Redesigning a Two-Helix Minibinder Against Holo-[Acyl-Carrier-Protein] Synthase

The target is holo-[acyl-carrier-protein] synthase from a Bacillota bacterium.

Target sequence: MNGSVGMDLAEISRIRKAMENPRFLLEFFTESERAYITARHTPEQSAAGAWAAKEAFSKAVGTGVRGWSLREVEVLHDPLGQPVLRLHGRAAQQFSDYAFSLSISHTDTMAAAVVLAEKQGGK

Starting binder, 68 residues: DDSDYEDFQFDSLETILRALMSEAKKTARDYVADNEGLDEDDEEAKEILKLLKKAAKDLPKKIEKRNQ

Co-folded model of the target and the binder:
């Protein structure tokens, strides 16, 4: 079984500034992601975590954002509030043989995300 | 290999953890390099590495619970 790791950091202040333009959330986040983010006590912290997660995913798969888009890699949350990845569109097609694990941590100023990509099946 | 990133075989959770810690150090180093006024000895740089390690350590626990 092959695996790869990606990590990224996002400065919360830079995400807060990016969010001043409403096109930022619309372009890079799905409706479900935006609903979660805007409902949080600190929306910019949640957005920074999700942004870092999407970038960490891109590093983990190692292809760059080619033939798919960051909106197709959704950062959702389970009933306990733990972040999970869901792929759709071309990303789901391209990485159909993979399982992903995601972890996000924050400080007051920084979000960190780690993605483990595991290629499934007997290769 | 078909990847631009380093691939590895997952023989154990220990192997996964080692890869995660190596990537955490690389990521922190890259952040320091991109922030000209920041030094590896600065408290901010140490806190960034600590944050990455914390996120990394949570992944093996998620994998273990999933397999139980």
């Amino acid at each position: 079984m092959n695996g790869s790791v990606g990590m990224d950091l996002a400065e919360i202040s830079r995400i807060r500034k990016a969010m001043e333009n409403p096109r930022f959330l619309l372009e890079f986040f799905t409706e479900s992601e935006r609903a979660y983010i805007t409902a949080r006590h600190t929306p910019e912290q949640s957005a920074a975590g999700a942004w870092a997660a999407k970038e960490a995913f891109s590093k983990a798969v190692g292809t760059g954002v080619r033939g798919w888009s960051l909106r197709e890699v959704e950062v959702l949350h389970d009933p306990l509030g733990q972040p999970v990845l869901r792929l759709h569109g071309r990303a789901a097609q391209q990485f159909s043989d993979y399982a992903f694990s995601l972890s996000i941590s924050h400080t007051d100023t920084m979000a960190a995300a780690v993605v483990l990509a595991e290629k499934q099946g007997g290769k | 290999d078909d990847s631009d990133y380093e691939d590895f075989q997952f023989d154990s959770l220990e192997t996964i953890l080692r890869a995660l810690m190596s990537e955490a150090k690389k990521t922190a180093r890259d952040y320091v390099a991109d922030n000209e006024g920041l030094d590896e000895d600065d408290e901010e740089a140490k806190e960034i590495l600590k944050l990455l390690k914390k996120a990394a350590k949570d992944l093996p626990k998620k994998i273990e619970k999933r397999n139980q």

Every structure and every effect on binding described here comes from computer prediction, a reasonable guess rather than a laboratory measurement.

The first step makes a double substitution in the binder's second helix, Ile48Val/Leu51Tyr. It is expected to hurt binding badly. In the starting design, Ile48 touches the target's Leu9, while Leu51 nestles among the target's Ser105, His106, Thr107, Met110 and Ala112. With both changed, the model no longer finds a dependable placement for the binder. Tyrosine is probably too bulky for the space leucine filled, though the pair was not tested apart. The starting design stays the best so far.

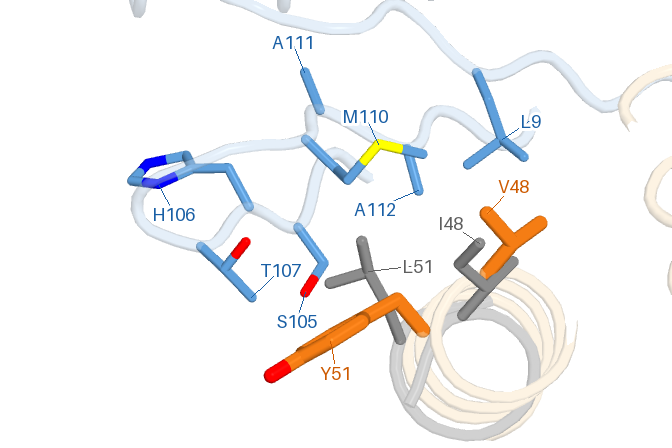
Close-up of Leu51Tyr and Ile48Val, with the old side chains in gray, the new ones in orange and the target's residues, including Leu9, His106 and Met110, in blue. In every panel, a dashed line is a polar contact in that particular model; a bond that most other predictions lack is treated as absent in the text.

Next comes Phe8Pro/Ala24Phe, one change in the loop before helix 1 and one within that helix. This too is expected to hurt badly. Phe8 pairs backbone to backbone with the target's Gly3 and rests on its Ser4 and Val5; Ala24 sits against the target's Met7. The variant has no reliable pose. A large ring in place of Ala24's small methyl may crowd Met7, but Phe8Pro could equally be to blame. Neither change is kept.

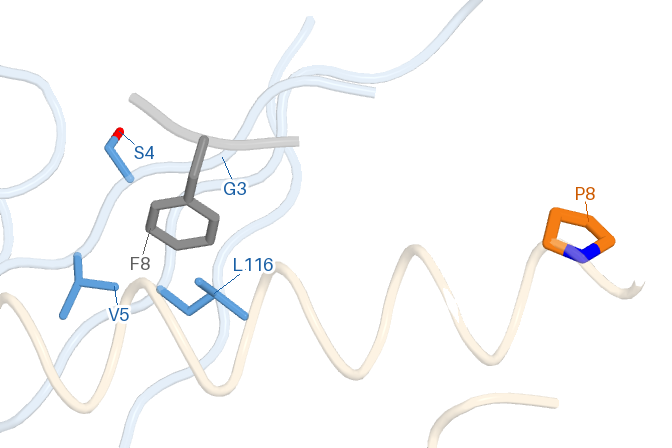
Close-up of Phe8Pro, laid onto the earlier design's pose, near the target's Gly3, Ser4, Val5 and Leu116.

The third step pairs Asp4Asn, in the loop, with Ala24Tyr in helix 1. Binding is again expected to suffer badly, and the binder's position becomes uncertain. Asp4 had no lasting contact with the target, whereas Ala24 lies on Met7. Size is the likelier problem, since tyrosine is far larger than alanine. The design is left as it was.

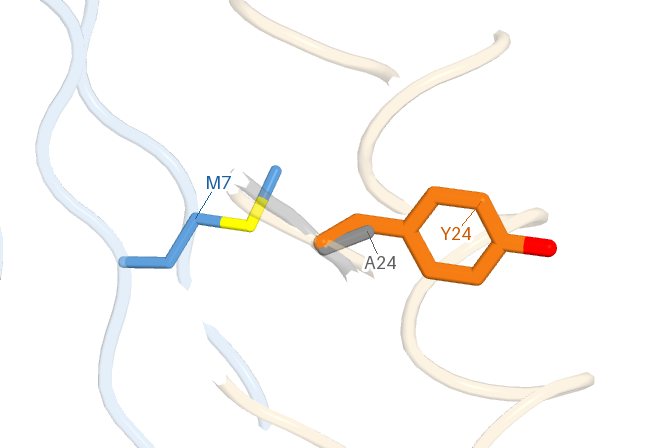
Close-up of Ala24Tyr beside the target's Met7.

Glu23Gln/Leu52Gln places a glutamine in each helix. The prediction is a large loss, with no trustworthy pose. Glu23 had been lying along the target's Val5 and Met7, and Leu52 against Met7 and Leu9. A polar amide is probably a poor replacement for Leu52's greasy side chain there, although the two changes cannot be separated. Both are dropped.

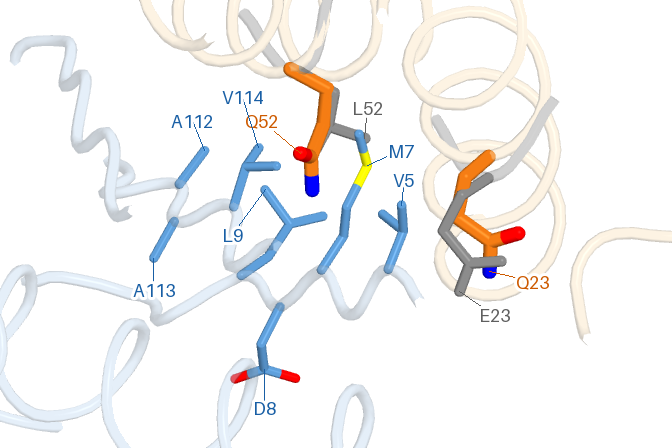
Close-up of Leu52Gln and Glu23Gln, with the target's Val5, Met7, Leu9 and Ala112 among the residues drawn.

Phe8Met/Tyr31Thr follows, in the loop and helix 1. It is expected to hurt badly, even though the pose survives. Met8 keeps every contact Phe8 had. Thr31 still reaches the target's Leu9 but loses Met110 and the hydrogen bond to Glu11, while the binder's Leu59 gains Leu116. Threonine's smaller size may leave part of the surface uncovered, yet the contacts alone hardly explain so large a drop. The starting design remains in place.

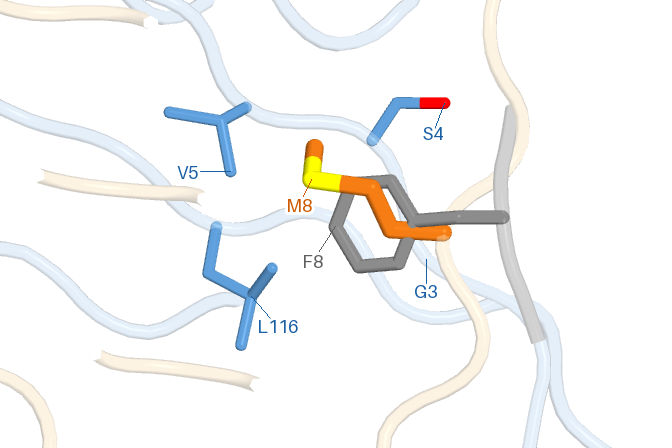
Close-up of Phe8Met near the target's Gly3, Ser4, Val5 and Leu116.

The sixth step is Phe8Tyr/Asn67Arg, joining the loop to the far end of helix 2. It is expected to help. Tyr8 keeps the backbone pairing with the target's Gly3 but gives up Ser4 and Val5. Asn67 had no steady contact; Arg67 forms a salt bridge with the target's Glu118. That attraction between opposite charges is a plausible source of the gain, though Phe8Tyr may contribute. Both substitutions carry forward.

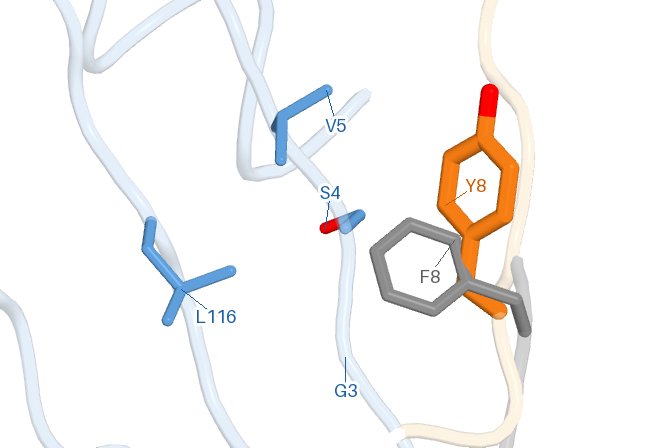
Close-up of Phe8Tyr near the target's Gly3, Ser4, Val5 and Leu116.

Now three substitutions are made at once: Glu6Trp/Phe10Leu/Ala55Ser. Together they are expected to hurt. In the loop, Trp6 loses Glu6's slight touch on the target's Gly3 and Ser4, and Leu10 loses Phe10's backbone pairing with Met1 and its contacts with Gly3 and Leu116. In helix 2, Ser55 keeps the backbone hydrogen bond to Ser103 and adds hydrogen bonds to Ser105 and a contact with Val114. Elsewhere, Tyr8, Gln9 and Ile63 let go of Gly3, Asn2 and Leu116. The extra polar bonds apparently don't repay the losses. None of the three is kept.

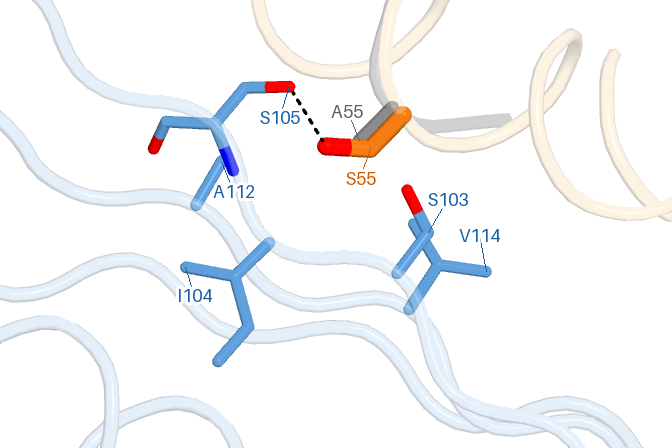
Close-up of Ala55Ser near the target's Ser103, Ser105, Ala112 and Val114.

Tyr8Trp/Leu52Gln/Arg66Pro touches the loop and two points on helix 2. Binding is expected to be much worse, with no dependable pose. Before the change, Tyr8 pairs with the target's Gly3, Leu52 covers Met7 and Leu9, and Arg66 touches Ala99, hydrogen-bonds to Ser101 and forms a salt bridge with Glu118. Glutamine's polarity at position 52 is again a reasonable suspect, but not the only one. The design from step six stands.

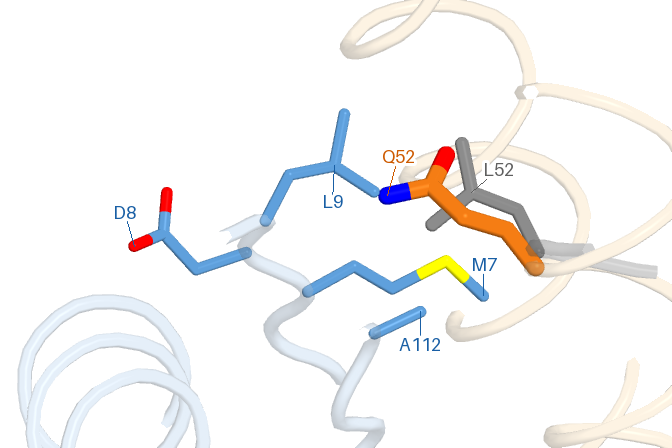
Close-up of Leu52Gln, laid onto the earlier design's pose, near the target's Met7, Leu9 and Ala112.

In step nine, Leu20Tyr changes helix 1 and Ala55Asn changes helix 2. The pair is expected to hurt badly, despite many new contacts. Tyr20 keeps the target's Val5 and Met7 and adds Val114; Asn55 forms several hydrogen bonds, reaching Ser103, Ser105 and the backbone of Ala112. Meanwhile Tyr8 and Phe10 lose their backbone pairings with Gly3 and Met1. The larger side chains may push the binder out of its earlier fit, though the contacts don't settle it. Both are discarded.

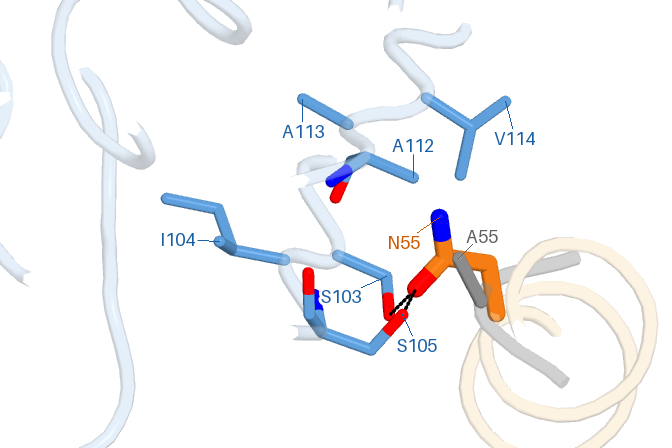
Close-up of Ala55Asn near the target's Ser103, Ser105, Ala112 and Val114.

Leu51Ile/Lys62Ala/Ile63Trp alters three helix 2 positions. It is expected to hurt. Ile51 retains the target's Thr107, Met110 and Ala112 and gains a backbone hydrogen bond to Ser105, but no longer touches His106. Trp63 keeps Leu116 and adds a hydrogen bond to Glu118, while Arg67 loses its salt bridge there. Ala62 cannot replace the hydrogen bond from lysine's side chain to the backbone of Leu102, which may be part of the cost. All three are set aside.

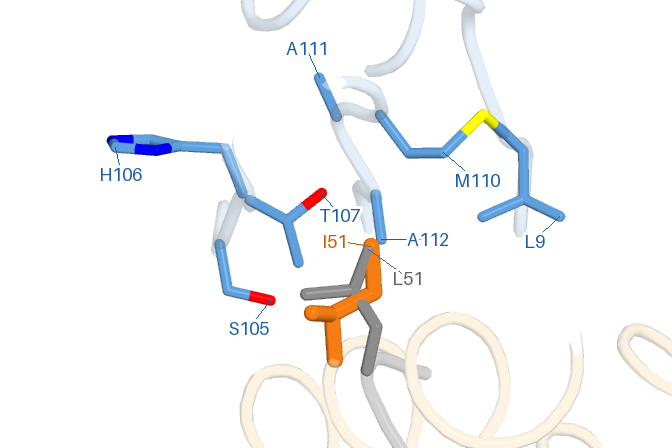
Close-up of Leu51Ile near the target's Ser105, His106, Thr107, Met110 and Ala112.

The eleventh step combines Leu17Tyr in helix 1 with Ile63Val in helix 2. This one is expected to help. Position 17 has no steady contact before or after, and Val63 still rests on the target's Leu116. The new contacts come from unchanged binder residues: Asp11 bonds to the backbone of Met1, Arg66 to the backbone of Phe100, and Leu59 reaches Val114. The contacts don't show which substitution brings this about. Tyr17 and Val63 both join the best design so far.

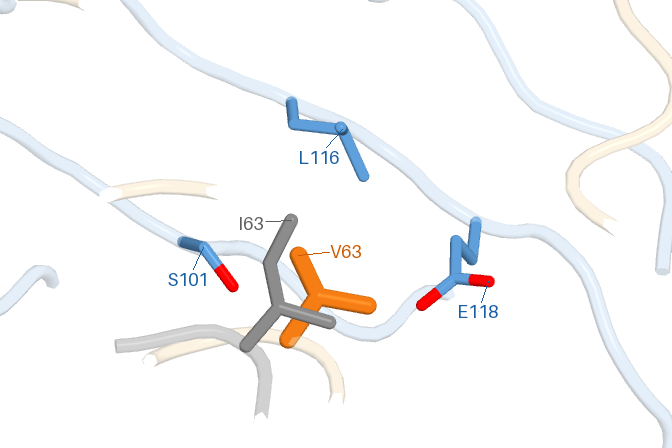
Close-up of Ile63Val near the target's Ser101, Leu116 and Glu118.

Asp7Glu/Gln9Asn makes two small changes in the loop. They are expected to leave binding about where it was. Glu7 now grazes the target's Asn2 and Gly3, which Asp7 did not reach. Asn9 loses Gln9's hydrogen bond to Asn2 and only brushes Met1 and Asn2, probably because its side chain is shorter. The design is not updated.

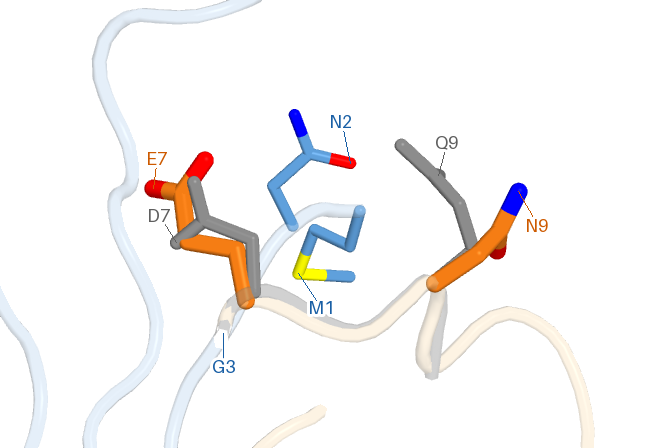
Close-up of Gln9Asn and Asp7Glu near the target's Met1, Asn2 and Gly3.

Ala45Gly/Arg66Ala returns to helix 2. The result is expected to hurt. Ala45 had no steady contact, and neither does Gly45. Arg66 loses its side-chain hydrogen bond to the backbone of the target's Phe100, and the binder's Asp11 lets go of Met1. Alanine has no polar group with which to replace arginine's bond, but Ala45Gly may also matter. Both are rejected.

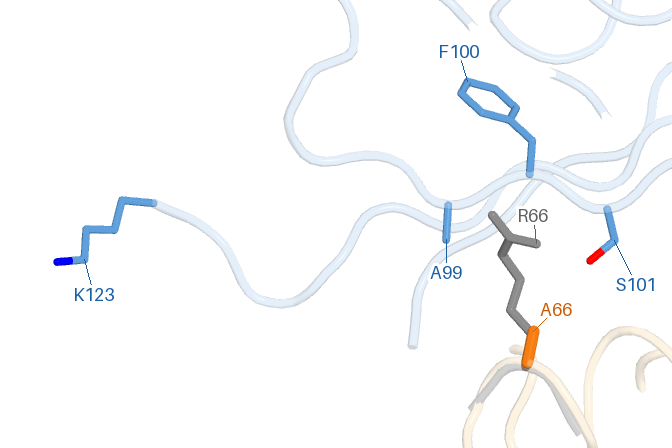
Close-up of Arg66Ala near the target's Ala99, Phe100, Ser101 and Lys123.

Asp7Glu comes back in step fourteen, now with Glu23Ala in helix 1 and Pro60Tyr in helix 2. The trio is expected to help. Glu7 touches the target's Asn2, Ala23 keeps both Val5 and Met7, and Tyr60 makes no steady contact. Glu6 gains a backbone hydrogen bond to Ser4, Thr27 reaches Leu9 and Leu59 reaches Val115. In exchange, Asp11 loses Met1, Leu20 loses Met7 and Tyr31 loses its bond to Glu11. Removing a charge beside greasy Val5 and Met7 may help, though no single change can be credited. All three carry forward.

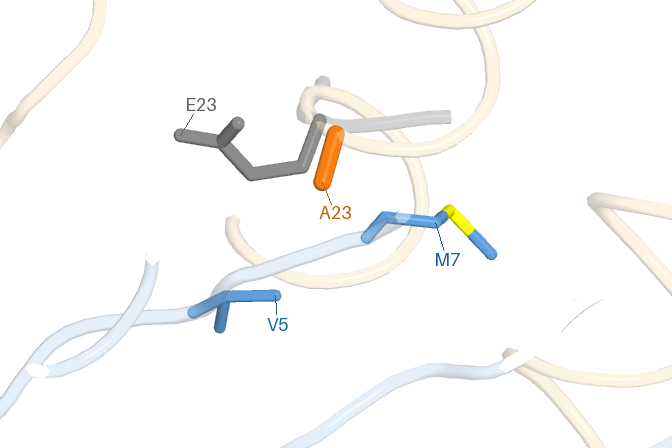
Close-up of Glu23Ala near the target's Val5 and Met7.

Lys25Arg/Asp42Thr alters helix 1 and the loop between the helices. Little change is expected. Neither position has a steady contact with the target before or after, which probably explains the small effect; Gln9 does regain its hydrogen bond to Asn2. The design stays unchanged.

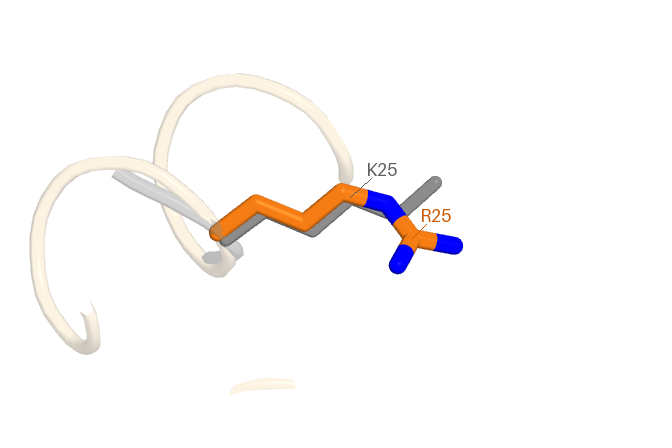
Close-up of Lys25Arg, where no target residue is close enough to be drawn.

Glu6Gln/Phe10Leu/Tyr60Phe spans the loop and helix 2. Binding is expected to stay roughly level. Gln6 keeps the backbone hydrogen bond to the target's Ser4, and position 60 remains out of contact. Leu10 preserves the backbone pairing with Met1 and touches Asn2, Gly3 and Glu118, but loses Ser4 and Leu116. Leucine is still greasy, which may be why the swap is tolerated here. These changes are not adopted.

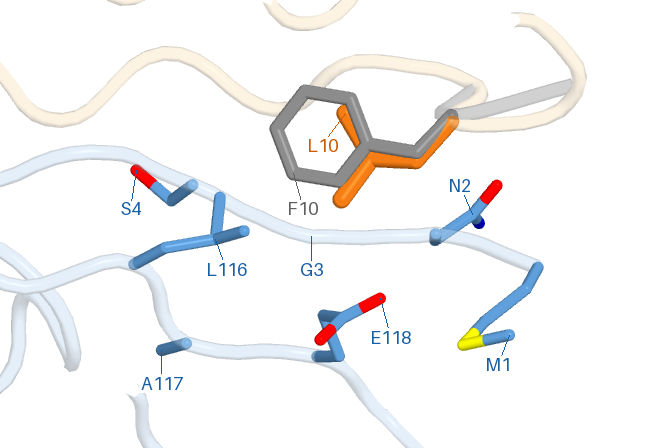
Close-up of Phe10Leu near the target's Met1, Gly3, Leu116 and Glu118.

Glu47Lys/Arg66Ala makes two changes in helix 2. No meaningful difference is expected. Position 47 touches nothing steadily in either form, and Ala66 loses arginine's hydrogen bond to the target's Ser101. That bond may matter little while Arg67 still supplies a positive charge near Glu118. Neither substitution is kept.

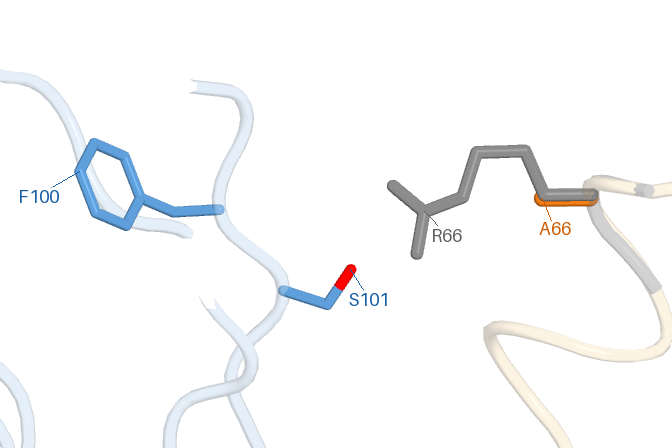
Close-up of Arg66Ala near the target's Phe100 and Ser101.

The overall best is therefore the design from step fourteen, carrying Asp7Glu, Phe8Tyr, Leu17Tyr, Glu23Ala, Pro60Tyr, Ile63Val and Asn67Arg. It is expected to bind far better than the starting design.

Final binder: DDSDYEEYQFDSLETIYRALMSAAKKTARDYVADNEGLDEDDEEAKEILKLLKKAAKDLYKKVEKRRQ

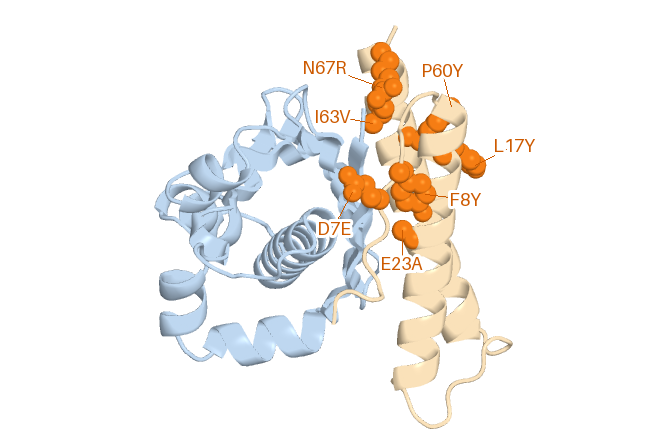
The whole final complex, with the target in pale blue, the binder in pale orange and the side chains that differ from the start as orange spheres.

What do the predictions favor against this target? Mostly a greasy face on two helices. On helix 1, Leu20, Ala23, Ala24 and Thr27 cover the target's Val5, Met7 and Leu9, with Tyr31 reaching Leu9 and Met110. Position 24 seems to want something small: both variants with an aromatic ring there fared badly, though each had a partner change. At position 23, alanine came with a gain and glutamine with a large loss, again in company.

On helix 2, Leu51 and Leu52 cover Met7, Leu9, Met110 and Ala112. Keep them greasy; both variants with glutamine at 52 did badly. Ala55 is best left small, since serine and asparagine each came with losses despite added hydrogen bonds. Leu59 and Val63 suit the greasy stretch from Val114 to Leu116.

At the edges, Tyr8 and Phe10 pair through their backbones with Gly3 and Met1. Tyrosine is the favored choice at 8, while leucine at 10 looks tolerable if the pairing survives. Lys62 reaches backbone groups of Pro83 and Leu102, and Arg67 answers the negative charge of Glu118. Arg66 seems more negotiable: alanine there came once with a loss and once with no real change.

Above all, avoid bulk where the fit is tight and polar groups where the target is greasy, and don't judge a change by its number of new contacts alone.